The target is a cold shock protein (beta-ribbon, CspA family) from Actinomycetota.

Target sequence: MPSGRVKWFSLEKGFGFISNDEGEDVYLAAAALPEGVATVKPGTKLEFSIADGRRGPQALSVSIVEAPPTMSTGSRGKNDDLAAMIEDTIKILDRYSNSLRSGRATSADAERLAKVLRGIASQVDGN

Starting binder, a 65-residue minibinder: SLREIVERRFEAGGSGSFSEFERVVREEMGPLSDEELRELRRIYDEIFDAMAEYYEGYDEEEENQ

In silico complex, binder last:
């Protein structure tokens, strides 16, 4: 099973990249993340399948194998991470609200927002 | 420059959130004016949107030989 670590990921933009030890960086769409997972932090270890696209490899069927080390020791890090997620989600909400007002909101937009909100709710509810 | 800092961050890796790019710039340049923050946002959006267009737009059309 191919594996790699998150190089960077933007919740607001809905994509990122995975560093692959043996090949090119792998494109990671937010839609490929596991159920209940809205975003991943840099350094998170993932296992995934690779689709061989014309633009390079793209991750499919993503699972989180190993959380980054900072998650286990610093409550400061958790608050900063949650705040960043909230800031990005506010931007997503704002754009969706504008789309509703203009009559351009799609069901795909709604599904993505719902996935993001569920992921944040899970993190807020976590111990 | 703001653009150089942003581009280095993309190449080095790390959080892709705008607030993290903002934090990194403040570490290198000190406090940012409102104008500098707007410029940073513009650069961040420009780079990310270009990448999204590349992967989404070209994937739909397969680059058209």
């Amino acid at each position: 099973m191919p594996s790699g670590r998150v190089k960077w990921f933007s919740l607001e933009k809905g994509f990122g990249f995975i560093s692959n030890d043996e090949g090119e960086d792998v494109y990671l769409a937010a839609a490929a993340l596991p159920e209940g997972v809205a975003t991943v932090k840099p350094g998170t270890k993932l296992e995934f399948s690779i689709a061989d696209g014309r633009r390079g490899p793209q991750a499919l069927s993503v699972s989180i194998v190993e959380a980054p080390p900072t998650m286990s020791t610093g409550s400061r890090g958790k608050n900063d991470d949650l705040a960043a997620m909230i800031e990005d989600t506010i931007k997503i909400l704002d754009r969706y609200s504008n789309s509703l007002r203009s009559g351009r909101a799609t069901s795909a937009d709604a599904e993505r927002l719902a996935k993001v909100l569920r992921g944040i709710a899970s993190q807020v509810d976590g111990n | 420059s703001l653009r150089e800092i942003v581009e280095r961050r993309f190449e080095a890796g790390g959080s892709g959130s705008f607030s993290e790019f903002e934090r990194v710039v403040r570490e290198e340049m000190g406090p940012l004016s409102d104008e500098e923050l707007r410029e940073l946002r513009r650069i961040y959006d420009e780079i990310f949107d270009a990448m999204a267009e590349y992967y989404e737009g070209y994937d739909e059309e397969e680059e058209n030989q």

All structures and binding changes here come from a computational model's assessment of predicted interfaces, and none is measured.

The first candidate carries V25A, D34E, M51F and D59E, and its predicted affinity is about that of the starting design, which remains the parent, or best design so far. Binder Met51, in helix 3, lies against target Trp8 and Phe15, whereas Phe51 meets target Phe15 and Phe17. Exchanging one aromatic neighbor for another is plausibly an even trade. The other edited positions have little or no contact.

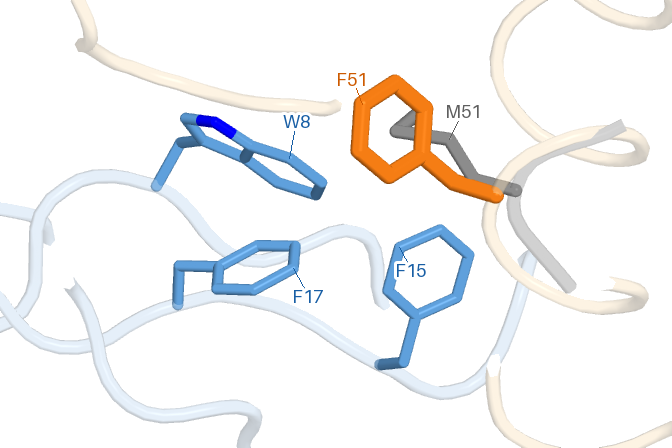
M51F beside target Trp8, Phe15 and Phe17, with the old side chain gray, the new one orange and target residues blue. These views use one predicted model apiece and draw its polar contacts as dashes; the text counts only contacts that most of the models share.

S15T with F18D gives a poorer predicted binder, and both are dropped. In the parent, binder Ser15 grazes target Pro42, and binder Phe18 grazes target Lys91. Such light contacts do not explain the loss, and the candidate cannot be placed reliably on the target.

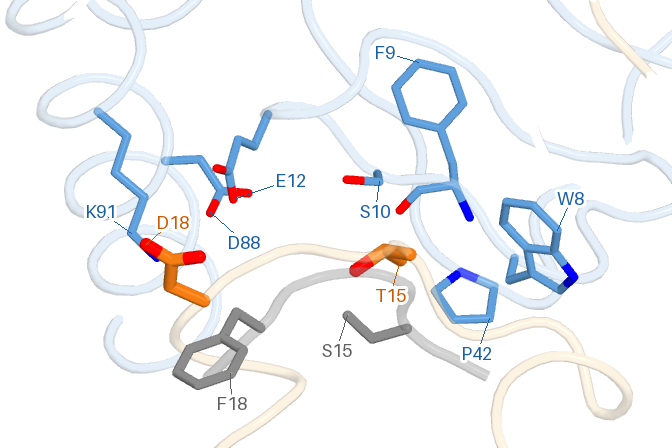
F18D and S15T overlaid on the parent's pose, with target residues including Pro42, Asp88 and Lys91.

With S17R, R41K, G57Q and E63K, predicted affinity is lower, so the parent stays. Binder Arg41, in helix 3, forms a salt bridge with target Glu12, while the other edited residues lie in loops and touch the target lightly at most. Lysine keeps the charge, but the new binding mode is too uncertain to show whether the bridge survives.

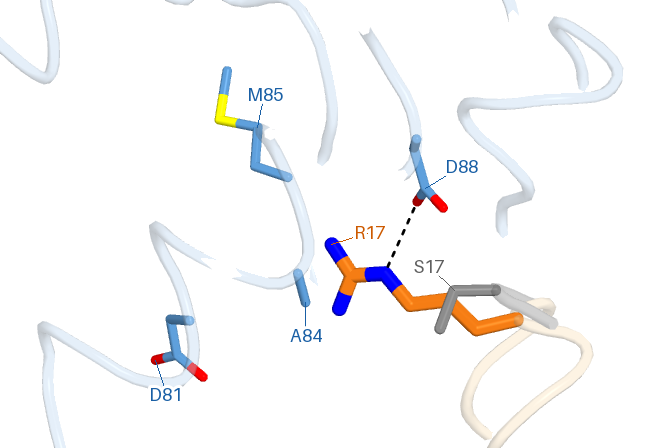
S17R with target Asp81, Ala84, Met85 and Asp88.

R41F, A52M, Y54F and E63Q together are predicted to destabilize the complex and are discarded. Phenylalanine at binder position 41 cannot form the salt bridge to target Glu12, and methionine may crowd the place where binder Ala52 meets target Phe15. Both explanations are inferences from the parent, since the candidate has no dependable bound structure.

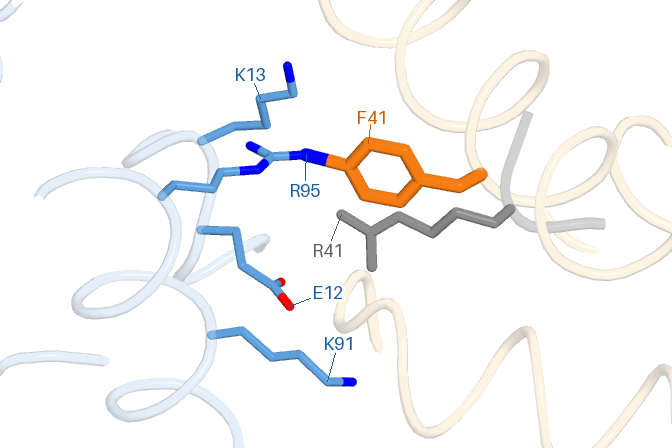
R41F among target Glu12, Lys13, Lys91 and Arg95.

The candidate with F18E, F48V, Y54E and G57E is a poorer predicted binder and is set aside. Its placement is unresolved, but in the parent, binder Phe48 reaches from helix 3 to nestle among target Trp8, Ser10, Lys13 and Phe15. Valine is probably too short to fill that space, although the added glutamates may share the blame.

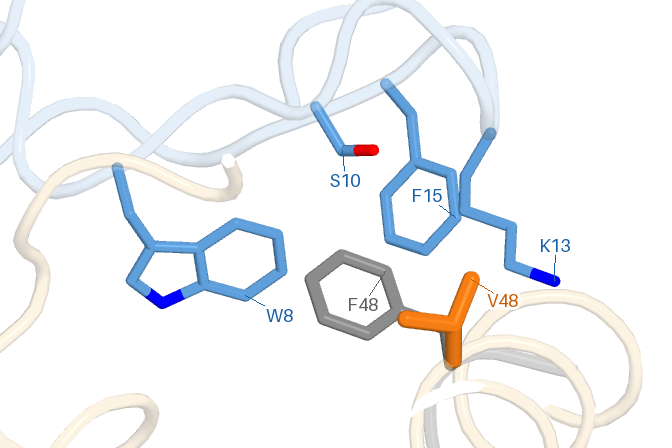
F48V overlaid on the parent's pose, with target Trp8, Ser10, Lys13 and Phe15.

E11D and Y54D leave predicted affinity essentially unchanged, and neither is kept. Binder Tyr54 rests against target Arg55 and shares a backbone hydrogen bond with it, whereas Asp54 only brushes it. This suggests that the tyrosine's contacts are dispensable. At binder position 11, either acid makes only glancing contact with target Lys7.

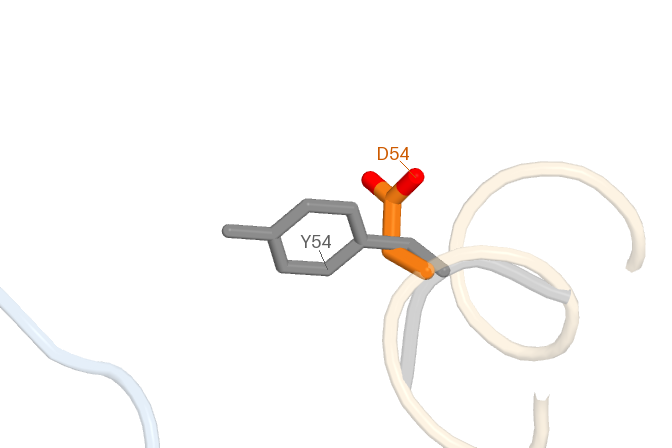
Y54D, with the parent overlaid on the new pose and no target residue near enough to draw.

S19Y and E20S make a better predicted binder, which becomes the parent. Binder Ser19, in helix 2, hydrogen-bonds to target Glu87. Tyr19 instead lies across Ala83, Ala84 and Glu87 on a target helix and hydrogen-bonds to target Asp80. Alanines leave a shallow nonpolar surface that a ring can cover much better than serine can. Binder position 20 has no lasting contact before or after, so the tyrosine is the likelier cause, though it is not tested alone.

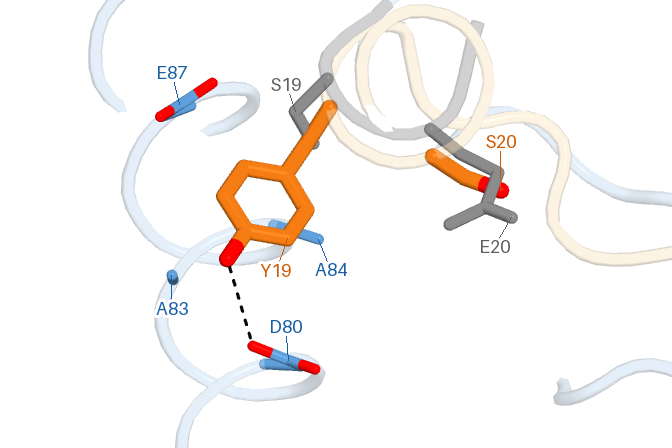
S19Y and E20S with target Asp80, Ala83, Ala84 and Glu87.

Predicted affinity is lower with E11D, G14I, G57D and Y58R, and the parent stands. Binder Gly14, in the loop after helix 1, forms a hydrogen bond between its own backbone and that of target Lys7. A branched side chain could obstruct so close an approach. However, the candidate's pose is uncertain, and it also alters binder Gly57 and Tyr58, which contact target Arg55.

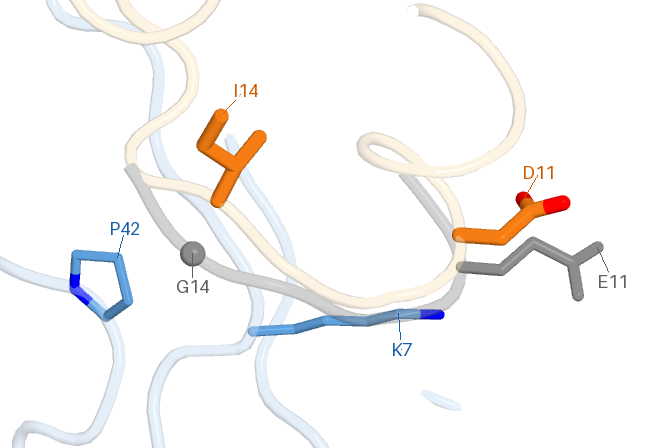
G14I and E11D with target Lys7 and Pro42.

Y58E alone makes no appreciable difference to predicted affinity and is not adopted. Binder Tyr58, in the tail after helix 3, leans on target Arg55, while Glu58 finds no steady partner. As at binder position 54, a ring against this arginine appears to add little, and substituting an acid does not guarantee a salt bridge.

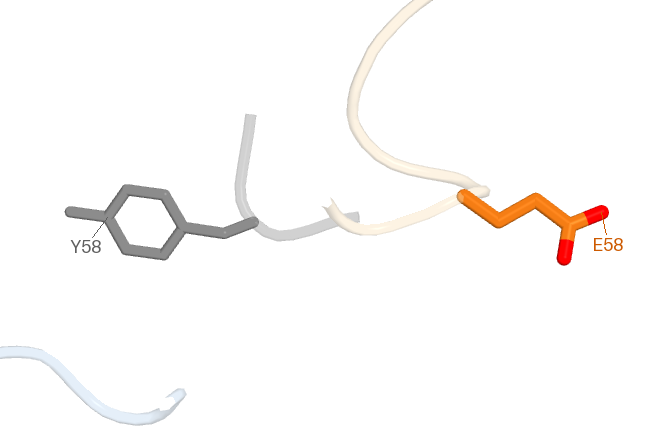
Y58E, with the parent superimposed on the new pose and no target residue within drawing distance.

Combining Y19S, R38A, M51E and G57S is predicted to destabilize the complex, so the parent is retained. No trustworthy pose emerges, but the parent suggests likely costs. Reverting binder Tyr19 removes the ring from the target helix, and replacing binder Met51 puts a charge where a nonpolar side chain meets target Trp8, Phe15 and Phe17.

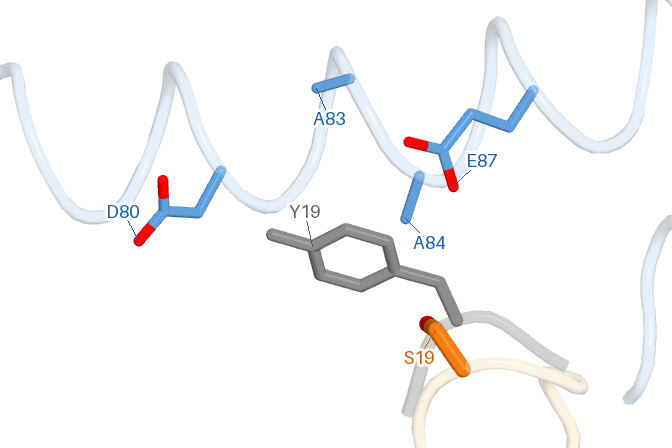
Y19S with target Asp80, Ala83, Ala84 and Glu87.

The single edit F10L gives higher predicted affinity and is carried forward. Both Phe10 and Leu10, in binder helix 1, sit against target Trp8. The gain belongs to this edit, though the unchanged partner does not explain it. Perhaps the smaller aliphatic side chain fits the indole more comfortably than a rigid ring does.

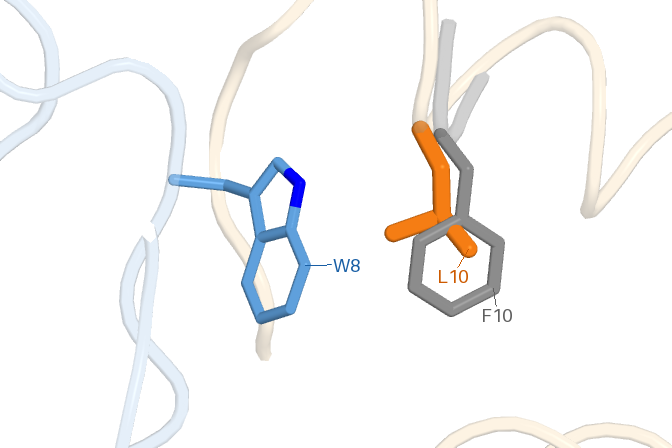
F10L beside target Trp8.

L10F, Y19E, G57S and D59E yield a poorer predicted binder and are rejected. L10F undoes the preceding gain. Binder Glu19 also gives up the tyrosine's hydrogen bond and packing along the target helix. It gains a salt bridge to target Lys91 but lies near the like charge of target Asp88, and binder Arg23 loses its bridge to target Asp80. A new ion pair has to be weighed against everything it displaces.

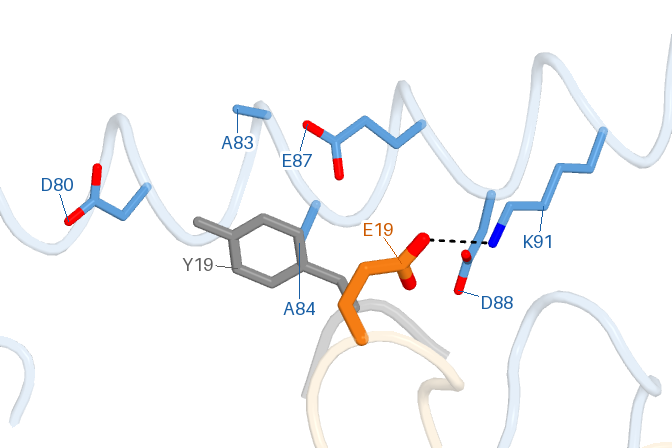
Y19E with target Asp80, Ala83, Ala84, Glu87, Asp88 and Lys91.

With G14V, R23H, R41Y and A52L, predicted affinity is far lower, and none is kept. Binder Val14 lacks the glycine's backbone hydrogen bond to target Lys7, and binder His23 loses the salt bridge to target Asp80. Binder Tyr41 meets target Lys91 but offers target Glu12 a hydrogen bond in place of a salt bridge. Binder Leu52 still reaches target Phe15, while binder Tyr44 comes away from target Lys13. The large drop may reflect these losses in combination.

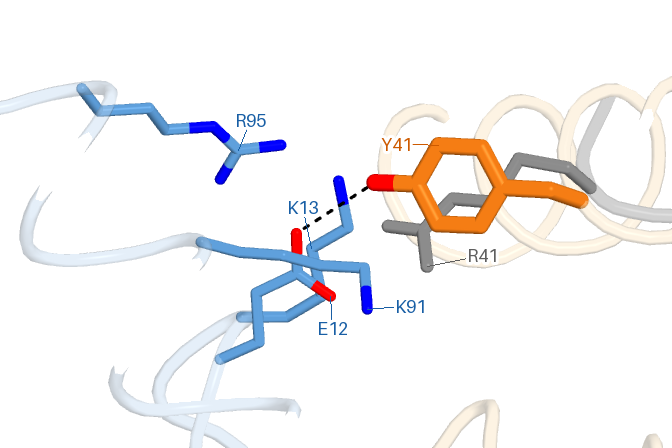
R41Y among target Glu12, Lys13, Lys91 and Arg95.

L2F, S15D, G16V and E56G are predicted to stabilize the complex, and all pass into the parent. In the binder loop, Gly16 bonds to the backbone of target Phe9, whereas Val16 presses against target Trp8 and Ser10. Covering more of the tryptophan is a plausible benefit, but no candidate isolates it. Binder Arg41 also settles against target Lys91. The gain comes despite lost hydrogen bonds, including those from binder Glu56 to target Tyr27 and from binder Tyr44 to target Ser10.

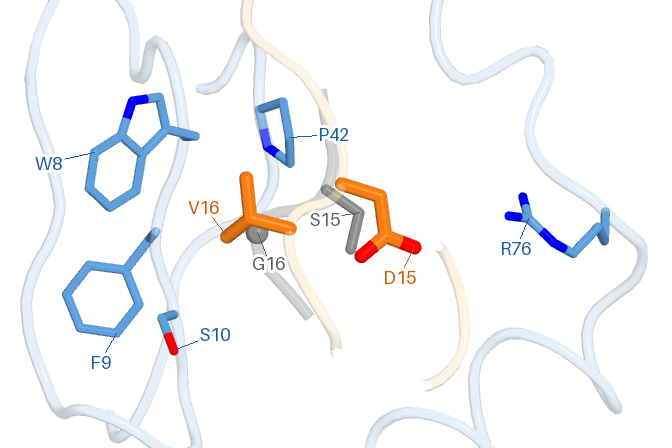
G16V and S15D with target Trp8, Phe9, Ser10, Pro42 and Arg76.

E11R by itself is neutral for predicted affinity, so the parent is unchanged. Binder Glu11 and Arg11 both make a backbone hydrogen bond to target Lys7. A bond that does not use the edited side chain can presumably tolerate even a reversal of charge.

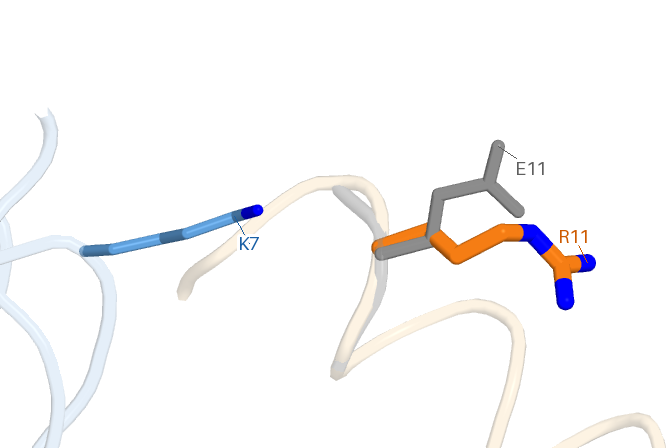
E11R beside target Lys7.

The candidate bearing E11R, Y19L, E53R and E63L roughly matches the parent in predicted affinity and does not replace it. Binder Leu19 still covers target Ala83, Ala84 and Glu87, but lacks the tyrosine's hydrogen bond to target Asp80. Unless the other edits compensate, nonpolar coverage seems to matter more here than the hydroxyl does.

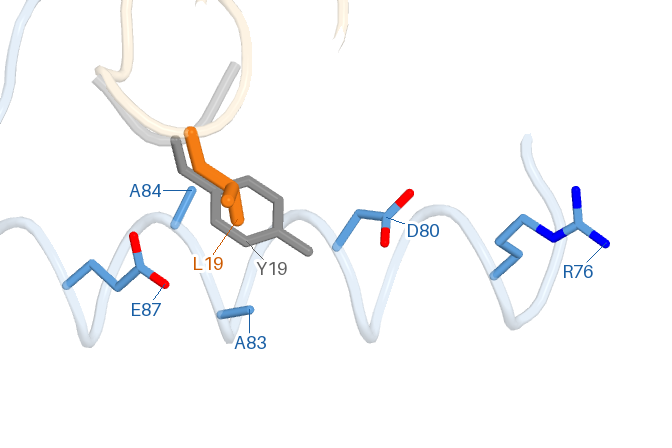
Y19L with target Arg76, Asp80, Ala83, Ala84 and Glu87.

E11R, A12E, V25A and E53R produce a better predicted binder, which takes over as parent. Their own contacts change little. In the binder, Arg11 keeps the backbone bond to target Lys7, Glu12 skims that same lysine, Ala25 has no steady contact, and Arg53 just reaches target Arg54. Elsewhere, binder Tyr44 gains a hydrogen bond and packing with target Glu12. The benefit may therefore be indirect, and it cannot be assigned to any one edit.

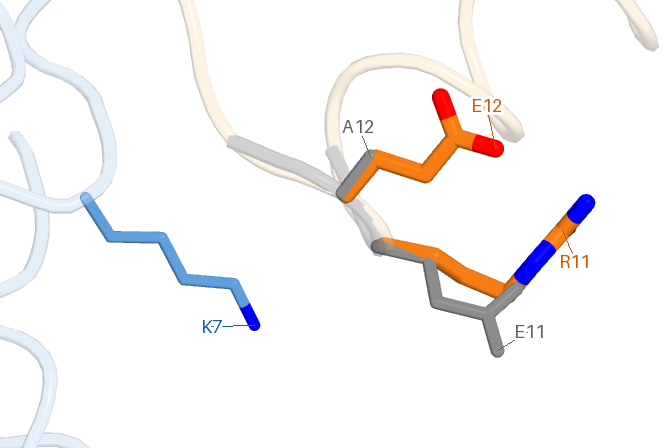
E11R and A12E beside target Lys7.

G14E, D15L, E60A and E61D are predicted to destabilize the complex greatly and are discarded. Binder Glu14 loses the glycine's backbone hydrogen bond to target Lys7, and binder Arg11 loses its bond to that lysine too. Closer contact between binder Leu15 and target Pro42 evidently does not compensate. Isoleucine, valine and glutamate at binder position 14 all accompany losses, which suggests that the site needs glycine, although each comes with other edits.

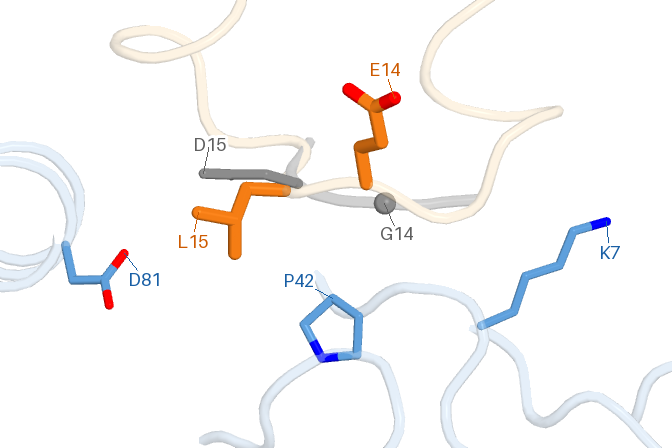
G14E and D15L with target Lys7, Pro42 and Asp81.

The best design overall carries L2F, F10L, E11R, A12E, S15D, G16V, S19Y, E20S, V25A, E53R and E56G. It is a far better predicted binder than the starting design, and its interface is modelled with confidence.

Final binder: SFREIVERRLREGGDVSFYSFERVAREEMGPLSDEELRELRRIYDEIFDAMARYYGGYDEEEENQ

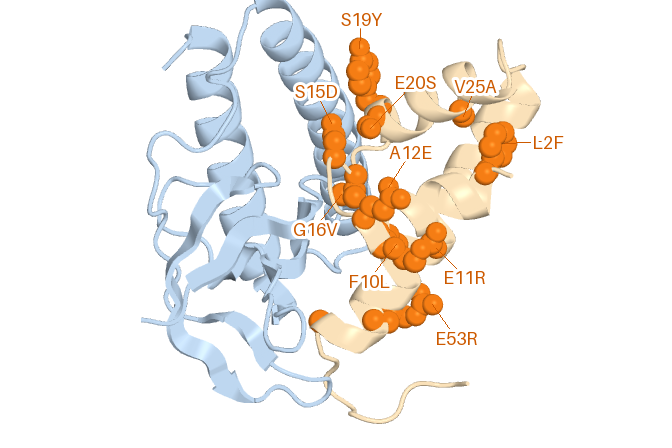
The whole final complex, with the target pale blue, the binder pale orange and side chains that differ from the start as orange spheres.

Against this target, the predictions favor nonpolar cover for the aromatic residues on its strands. Binder Leu10, Val16, Phe48 and Met51 gather around target Trp8, with leucine preferred to phenylalanine at position 10. Binder Met51 and Ala52 meet target Phe15, and binder Tyr55 lies over target Phe17 and Tyr27. On the target helix, Ala83 and Ala84 appear to suit a sizable hydrophobic side chain at binder position 19, either tyrosine or leucine.

Around these patches, the favored designs keep binder Gly14 for backbone pairing with target Lys7. They also keep complementary charges: binder Arg23 with target Asp80, binder Arg41 with target Glu12, and binder Asp45 and Asp49 with target Lys13. The rings at binder positions 54 and 58 seem optional. Judging from candidates with several edits at once, the predictions disfavor replacing binder Gly14 or Arg41, shrinking binder Phe48, placing serine at binder position 19, and putting an acid at binder position 18, 19 or 51.